# Point mutations in a minibinder against a NucA/NucB deoxyribonuclease domain

Target, a NucA/NucB deoxyribonuclease domain-containing protein from Actinomycetes: MPGAKEPLHRLVDTKKQEANRDKSIVECNKVWGNYSGTPLQCDEYPSASTREGSNKGDNRYSVRLIDGTDNETGGRRLNSVYTANRILDGDPFFVKITS

Starting minibinder, 82 residues: DSSSSSAYILYIFILTVKRDDGEVITIPLPVPVNVNASKAEVKRKFRASFREERKYLGPKGYKEFERLAERAMEKALAEFAQ

The site comprised an exposed target strand, around F94 to T98, and a neighbouring helix bearing D70, R77, V81 and N85. The binder's first strand paired with the target strand through backbone hydrogen bonds, while its second strand and first helix met the target helix.

All structures and binding effects described here, however plausible, were computed rather than measured. Each mutant was made from, and compared with, the best design so far, termed the incumbent.

## 1. Mutant Y8F

Binder Y8, in the first strand, rested against target N85 and I87 and hydrogen-bonded to the N85 backbone. Upon Y8F, the complex was predicted to form about as readily, and the incumbent stayed. Phenylalanine kept the packing and the backbone pairing with target F94 but lost the bond to N85, suggesting that the hydroxyl contributed little.

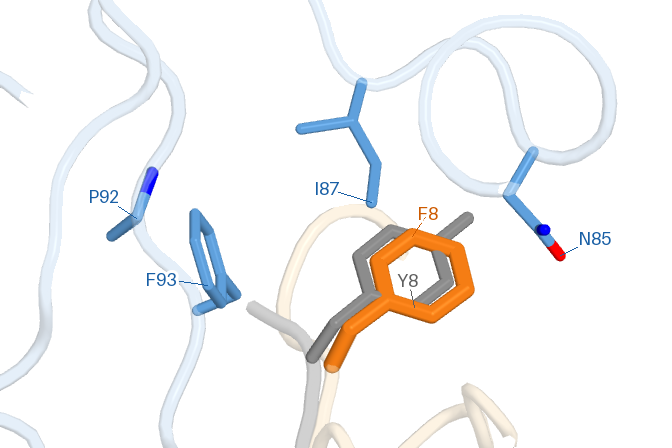
Y8F, with the old side chain gray, the new one orange, and target N85, I87, P92 and F93 blue. In every panel, a dashed line is a polar contact in that particular model; the description keeps to bonds found in a majority of the models.

## 2. Mutant P30M

Binder P30, in the second strand, lay against target R77 and V81. Under P30M, the computed affinity hardly moved, and the mutation was not kept. Methionine met target G74, R77 and L78, while binder I14 and A72 lost contacts with target T98 and S99, respectively. Gains and losses may have cancelled.

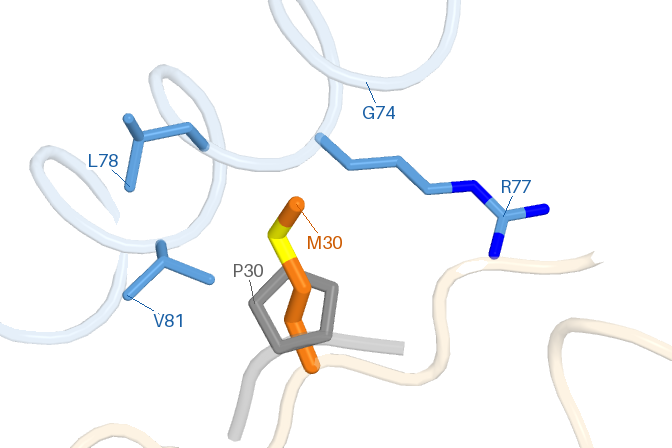
P30M beside target G74, R77, L78 and V81.

## 3. Mutant E52R

Binder E52, in the first helix, had no persistent target contact. The main finding for E52R was that it left the predicted interaction essentially alone, so glutamate stayed. Arginine found no partner either, which probably explained the tolerance of reversed charge. Binder L15 gained packing against target S99 without evident benefit.

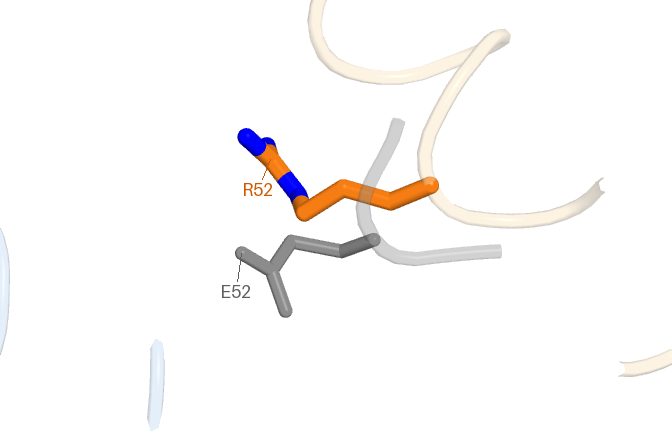
E52R, with no target residue near enough to draw.

## 4. Mutant I25V

Binder I25, in the second strand, also lacked a lasting target contact. With I25V, predicted binding improved, and this mutant became the incumbent. Valine only grazed target D70, while binder I14 gained packing against target I97. The smaller side chain may have let the strands settle better, an indirect effect that the contacts did not establish.

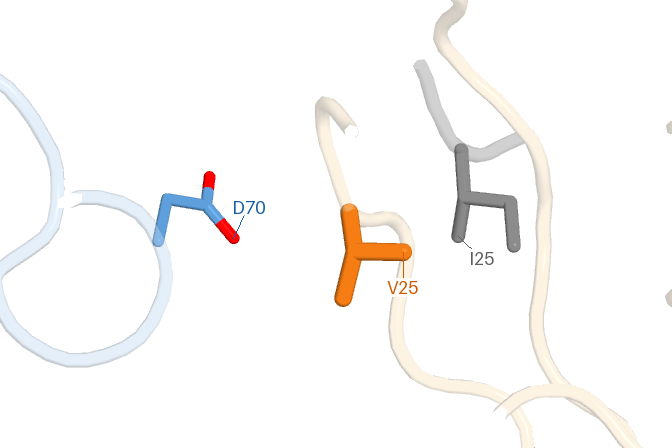
I25V near target D70.

## 5. Mutant F13D

Binder F13, in the first strand, leaned on target T98. Upon F13D, the complex was predicted to form far less readily, and the mutation was discarded. No reliable binding arrangement emerged. Aspartate, a charged residue and poor strand former, may have both removed packing and unsettled the pairing strand.

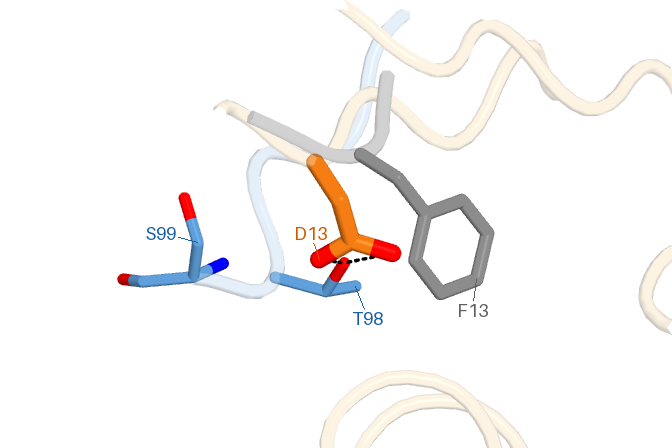
F13D with target T98 and S99.

## 6. Mutant Y8S

In the incumbent, binder Y8 still covered target N85 and I87. Under Y8S, the modelled affinity moved downward, so tyrosine stayed. Serine preserved only the backbone bond to target F94. Together with Y8F, this suggested that the ring was the useful part of the side chain.

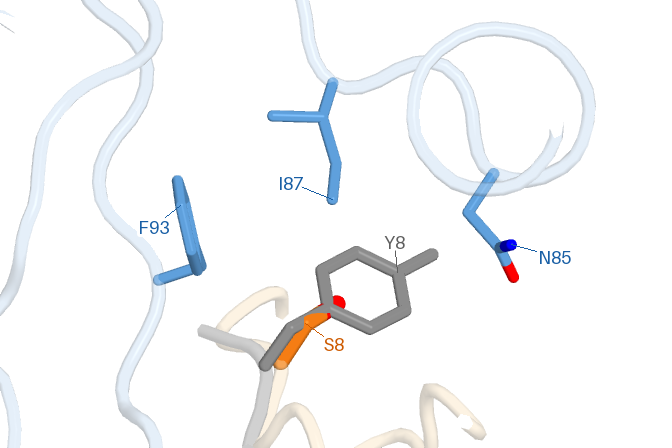
Y8S beside target N85, I87 and F93.

## 7. Mutant Y11T

Binder Y11, in the first strand, lay along target K96. The key result for Y11T was that it greatly weakened the predicted interaction, and it was dropped. The binder could not be placed with confidence. Because threonine suits strands, the likelier cause was lost aromatic bulk, whether against the lysine's hydrocarbon chain or within the binder.

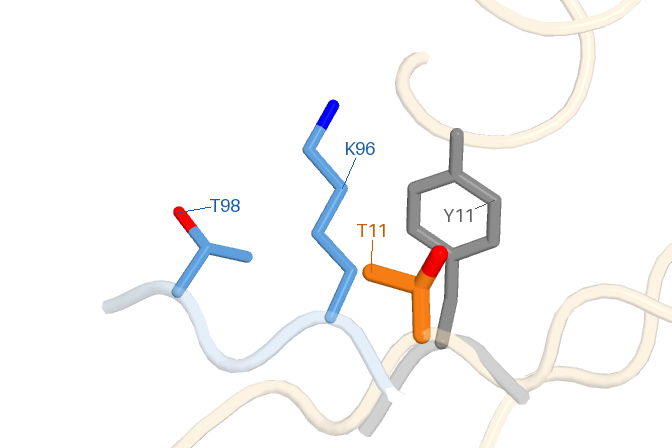
Y11T with target K96 and T98.

## 8. Mutant E53V

Binder E53, in the first helix, formed a salt bridge with target R77. With E53V, predicted binding worsened, and glutamate was retained. Valine made no stable target contact. Losing the charge pair probably contributed, and a restored hydrogen bond from binder Y8 to the target N85 backbone did not compensate.

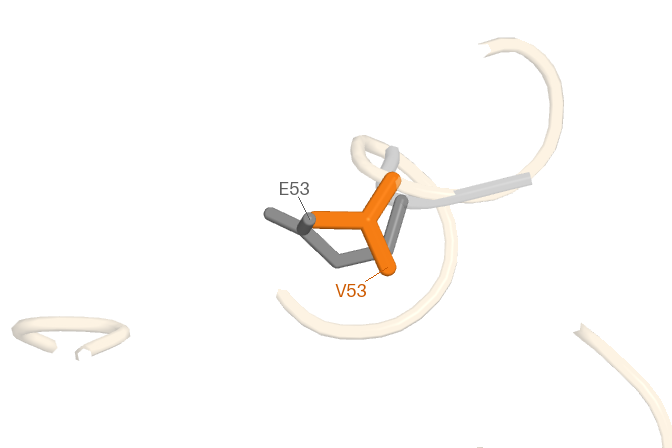
E53V, with the old binder overlaid on the new pose and no target residue near enough to draw.

## 9. Mutant P28R

Binder P28, in the second strand, only skimmed target D70, G74 and R77. Upon P28R, the complex was predicted to form far more readily, and this mutant, also carrying I25V, became the incumbent.

Arginine reached target I66, despite approaching the like charge of target R64. Binder L29, P30 and A72 gained packing against target R77, L78 and T98, respectively, while binder K45 lost its hydrogen bond to target N85. Longer reach and release from proline's backbone constraint may both have seated the binder more closely.

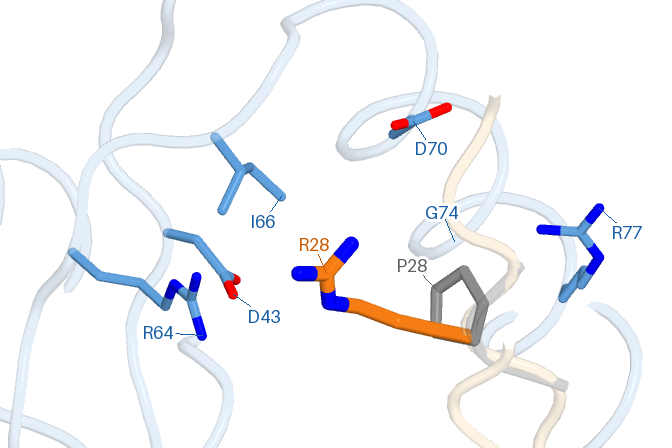
P28R among target D43, R64, I66, D70, G74 and R77.

## 10. Mutant I27Y

Binder I27, in the second strand, brushed target R77. Under I27Y, the computed affinity fell sharply, and the incumbent stood. Tyrosine's contact was equally marginal, but binder L15 and R28 lost their packing against target S99 and I66, and binder T26 lost a backbone hydrogen bond to target D70. The larger ring may have displaced the strands.

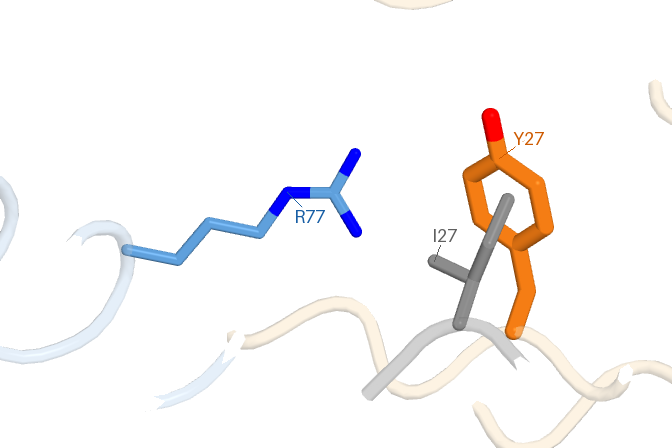
I27Y near target R77.

## 11. Mutant E53D

Binder E53 still paired with target R77. The main finding for E53D, which shortened the side chain by one carbon, was a greatly weakened predicted interaction, and it was rejected. The salt bridge survived, but binder R28, L29 and P30 lost packing against target I66, R77 and L78, respectively. R28 instead formed a salt bridge with target D43, and binder I12 met target I97. Holding R77 with a shorter acid may have distorted the interface, which could explain why aspartate cost more than valine had in the earlier incumbent.

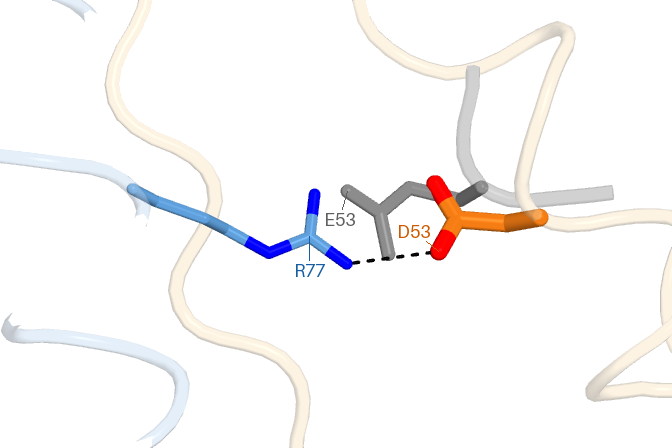
E53D beside target R77.

## 12. Mutant I14V

Binder I14, in the first strand, touched target I97 and paired with the T98 backbone. With I14V, predicted binding held about steady, and isoleucine stayed. Valine lost the packing but kept the backbone bond, suggesting that the I97 contact was dispensable here.

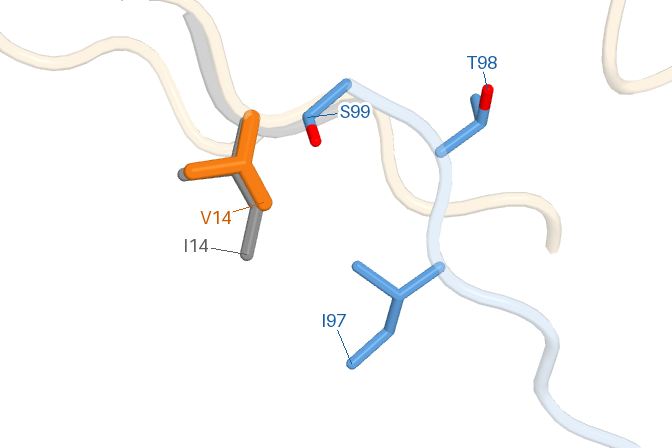
I14V with target I97, T98 and S99.

## 13. Mutant T26V

Binder T26, in the second strand, hydrogen-bonded through its backbone to target D70. Upon T26V, the complex was predicted to form about as readily, leaving the incumbent in place. The similarly shaped valine kept that bond, which presumably needed no help from the threonine hydroxyl.

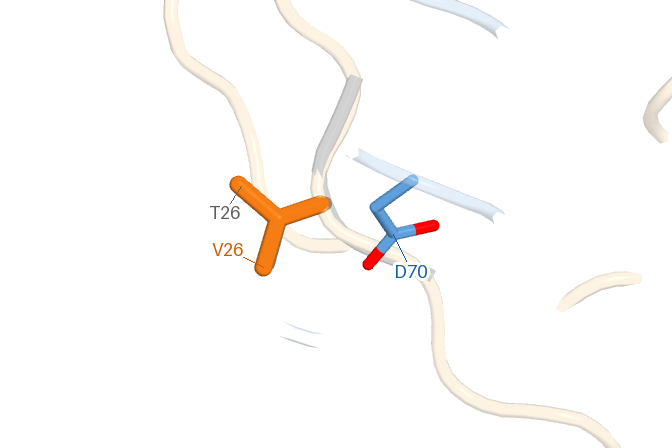
T26V near target D70.

## 14. Mutant Y8F

Binder Y8 was mutated again, now in the I25V/P28R background, where it still lay against target N85 and I87. Under Y8F, the modelled affinity scarcely moved, and tyrosine remained. Phenylalanine kept only the backbone bond to target F94, and binder L10 lost contact with target V81. The contacts did not explain why this was tolerated when serine had not been.

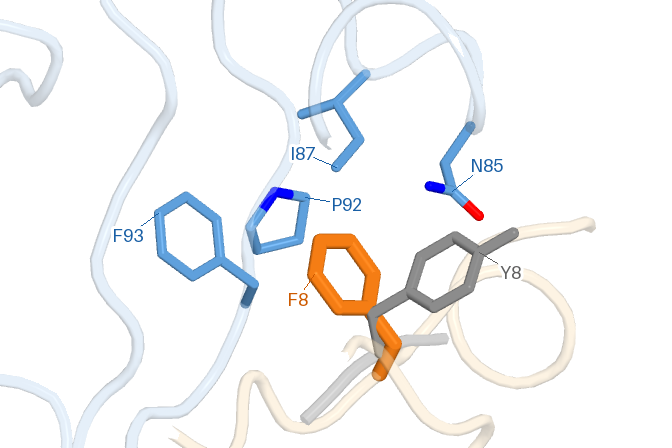
Y8F beside target N85, I87, P92 and F93.

## 15. Mutant V25Y

Binder V25 made glancing contact with target D70. The key result for V25Y was that it severely weakened the predicted interaction, so valine was kept. Tyrosine likewise only grazed D70. Binder R28 exchanged packing against target I66 for a salt bridge with D43, and binder P30 lost target L78. As with I25V, less bulk at this position appeared to suit the second strand.

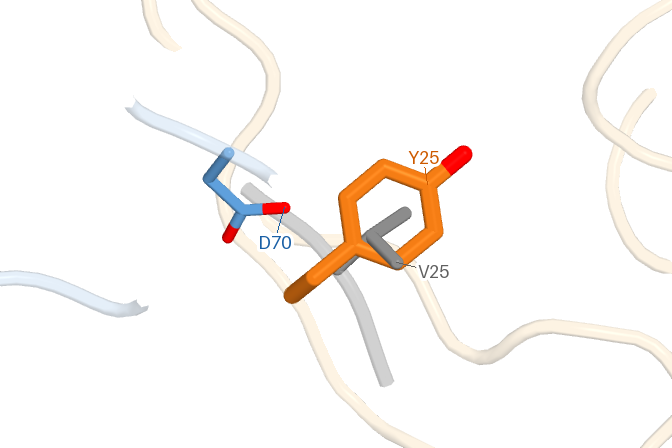
V25Y near target D70.

## 16. Mutant R28Y

Binder R28 rested on target I66, close to R64. With R28Y, predicted binding was essentially steady, and arginine stayed. Tyrosine packed against both residues and hydrogen-bonded to R64, while its backbone bonded to target R77. The benefit over proline therefore seemed not to require a positive charge.

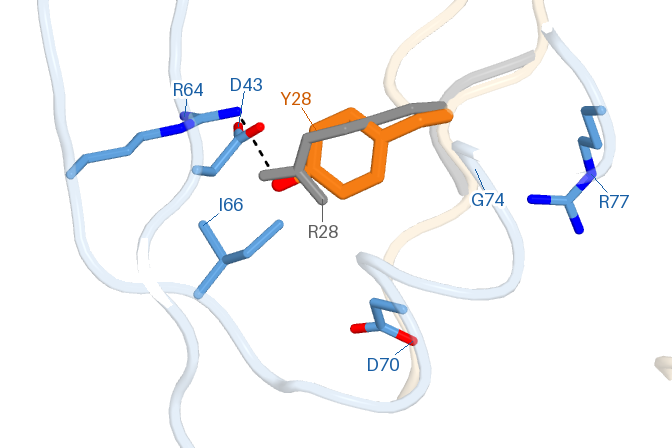
R28Y among target D43, R64, I66, D70, G74 and R77.

## 17. Mutant I14K

Binder I14 contacted target I97 through its side chain and T98 through its backbone. Upon I14K, the complex was expected to form about as readily, and the mutation was not adopted. Lysine kept the backbone bond but approached the positive target R64. Binder Y8, I9 and L10 each lost some packing, while I12 met target I97 and binder K45 regained its bond to target N85. These shifts may have balanced, with backbone pairing again mattering more than the side chain.

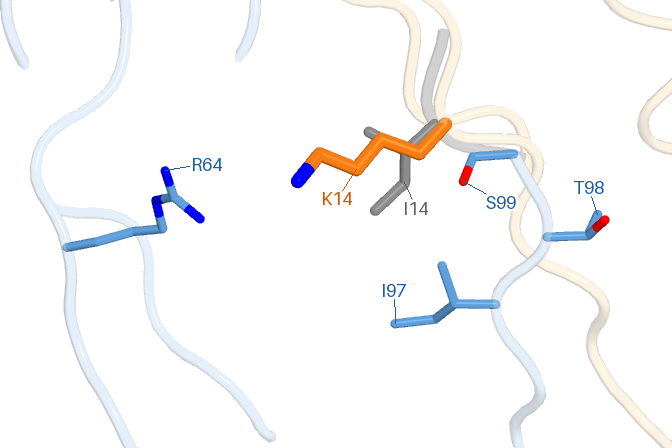
I14K with target R64, I97, T98 and S99.

## 18. Mutant L29Y

Binder L29, in the second strand, pressed against target R77. Under L29Y, the computed affinity dropped steeply, and leucine was retained. Tyrosine also lay against R77, so the contacts offered no explanation. The ring may have fitted poorly within the binder's own fold.

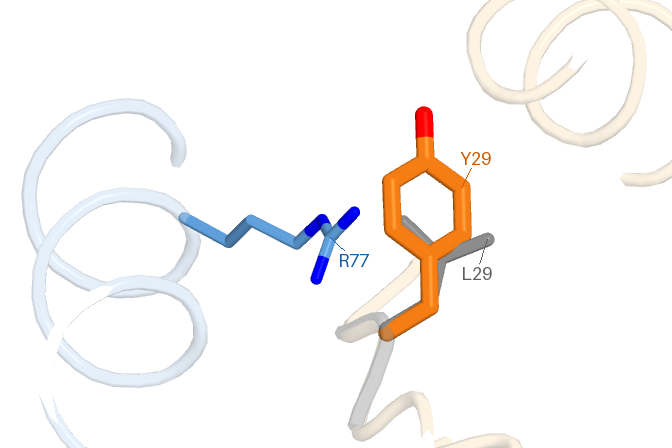
L29Y beside target R77.

## Final design and target preferences

The best design carried I25V and P28R: DSSSSSAYILYIFILTVKRDDGEVVTIRLPVPVNVNASKAEVKRKFRASFREERKYLGPKGYKEFERLAERAMEKALAEFAQ

It was predicted to bind far better than the starting minibinder, and its interface was modelled with confidence.

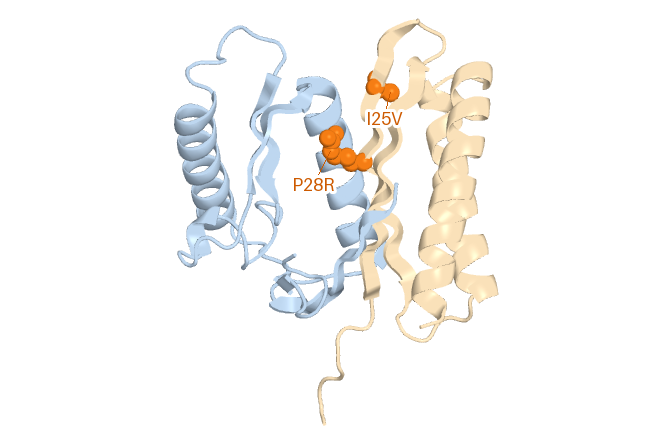
The final complex, with the target pale blue, the binder pale orange, and the side chains changed by I25V and P28R as orange spheres.

The predictions favored a first strand whose positions 8, 10, 12 and 14 paired with the backbone of target F94, K96 and T98. Aromatic side chains were preferred over the small polar replacements tried at binder position 8, near target N85 and I87, and especially at 11 and 13, over target K96 and T98. Position 14 was permissive.

In the binder's second strand, they favored a compact valine at 25 and a long side chain at 28, arginine or tyrosine, reaching target I66. Position 26 accepted threonine or valine. Around target R77, the favored arrangement combined nonpolar packing from binder L29 and P30 with a salt bridge from glutamate at 53.

The predictions argued against tyrosine at binder positions 25, 27 and 29, and against valine or aspartate at 53. Several large predicted losses coincided with R28 leaving target I66, and a substitute salt bridge to target D43 did not offset them.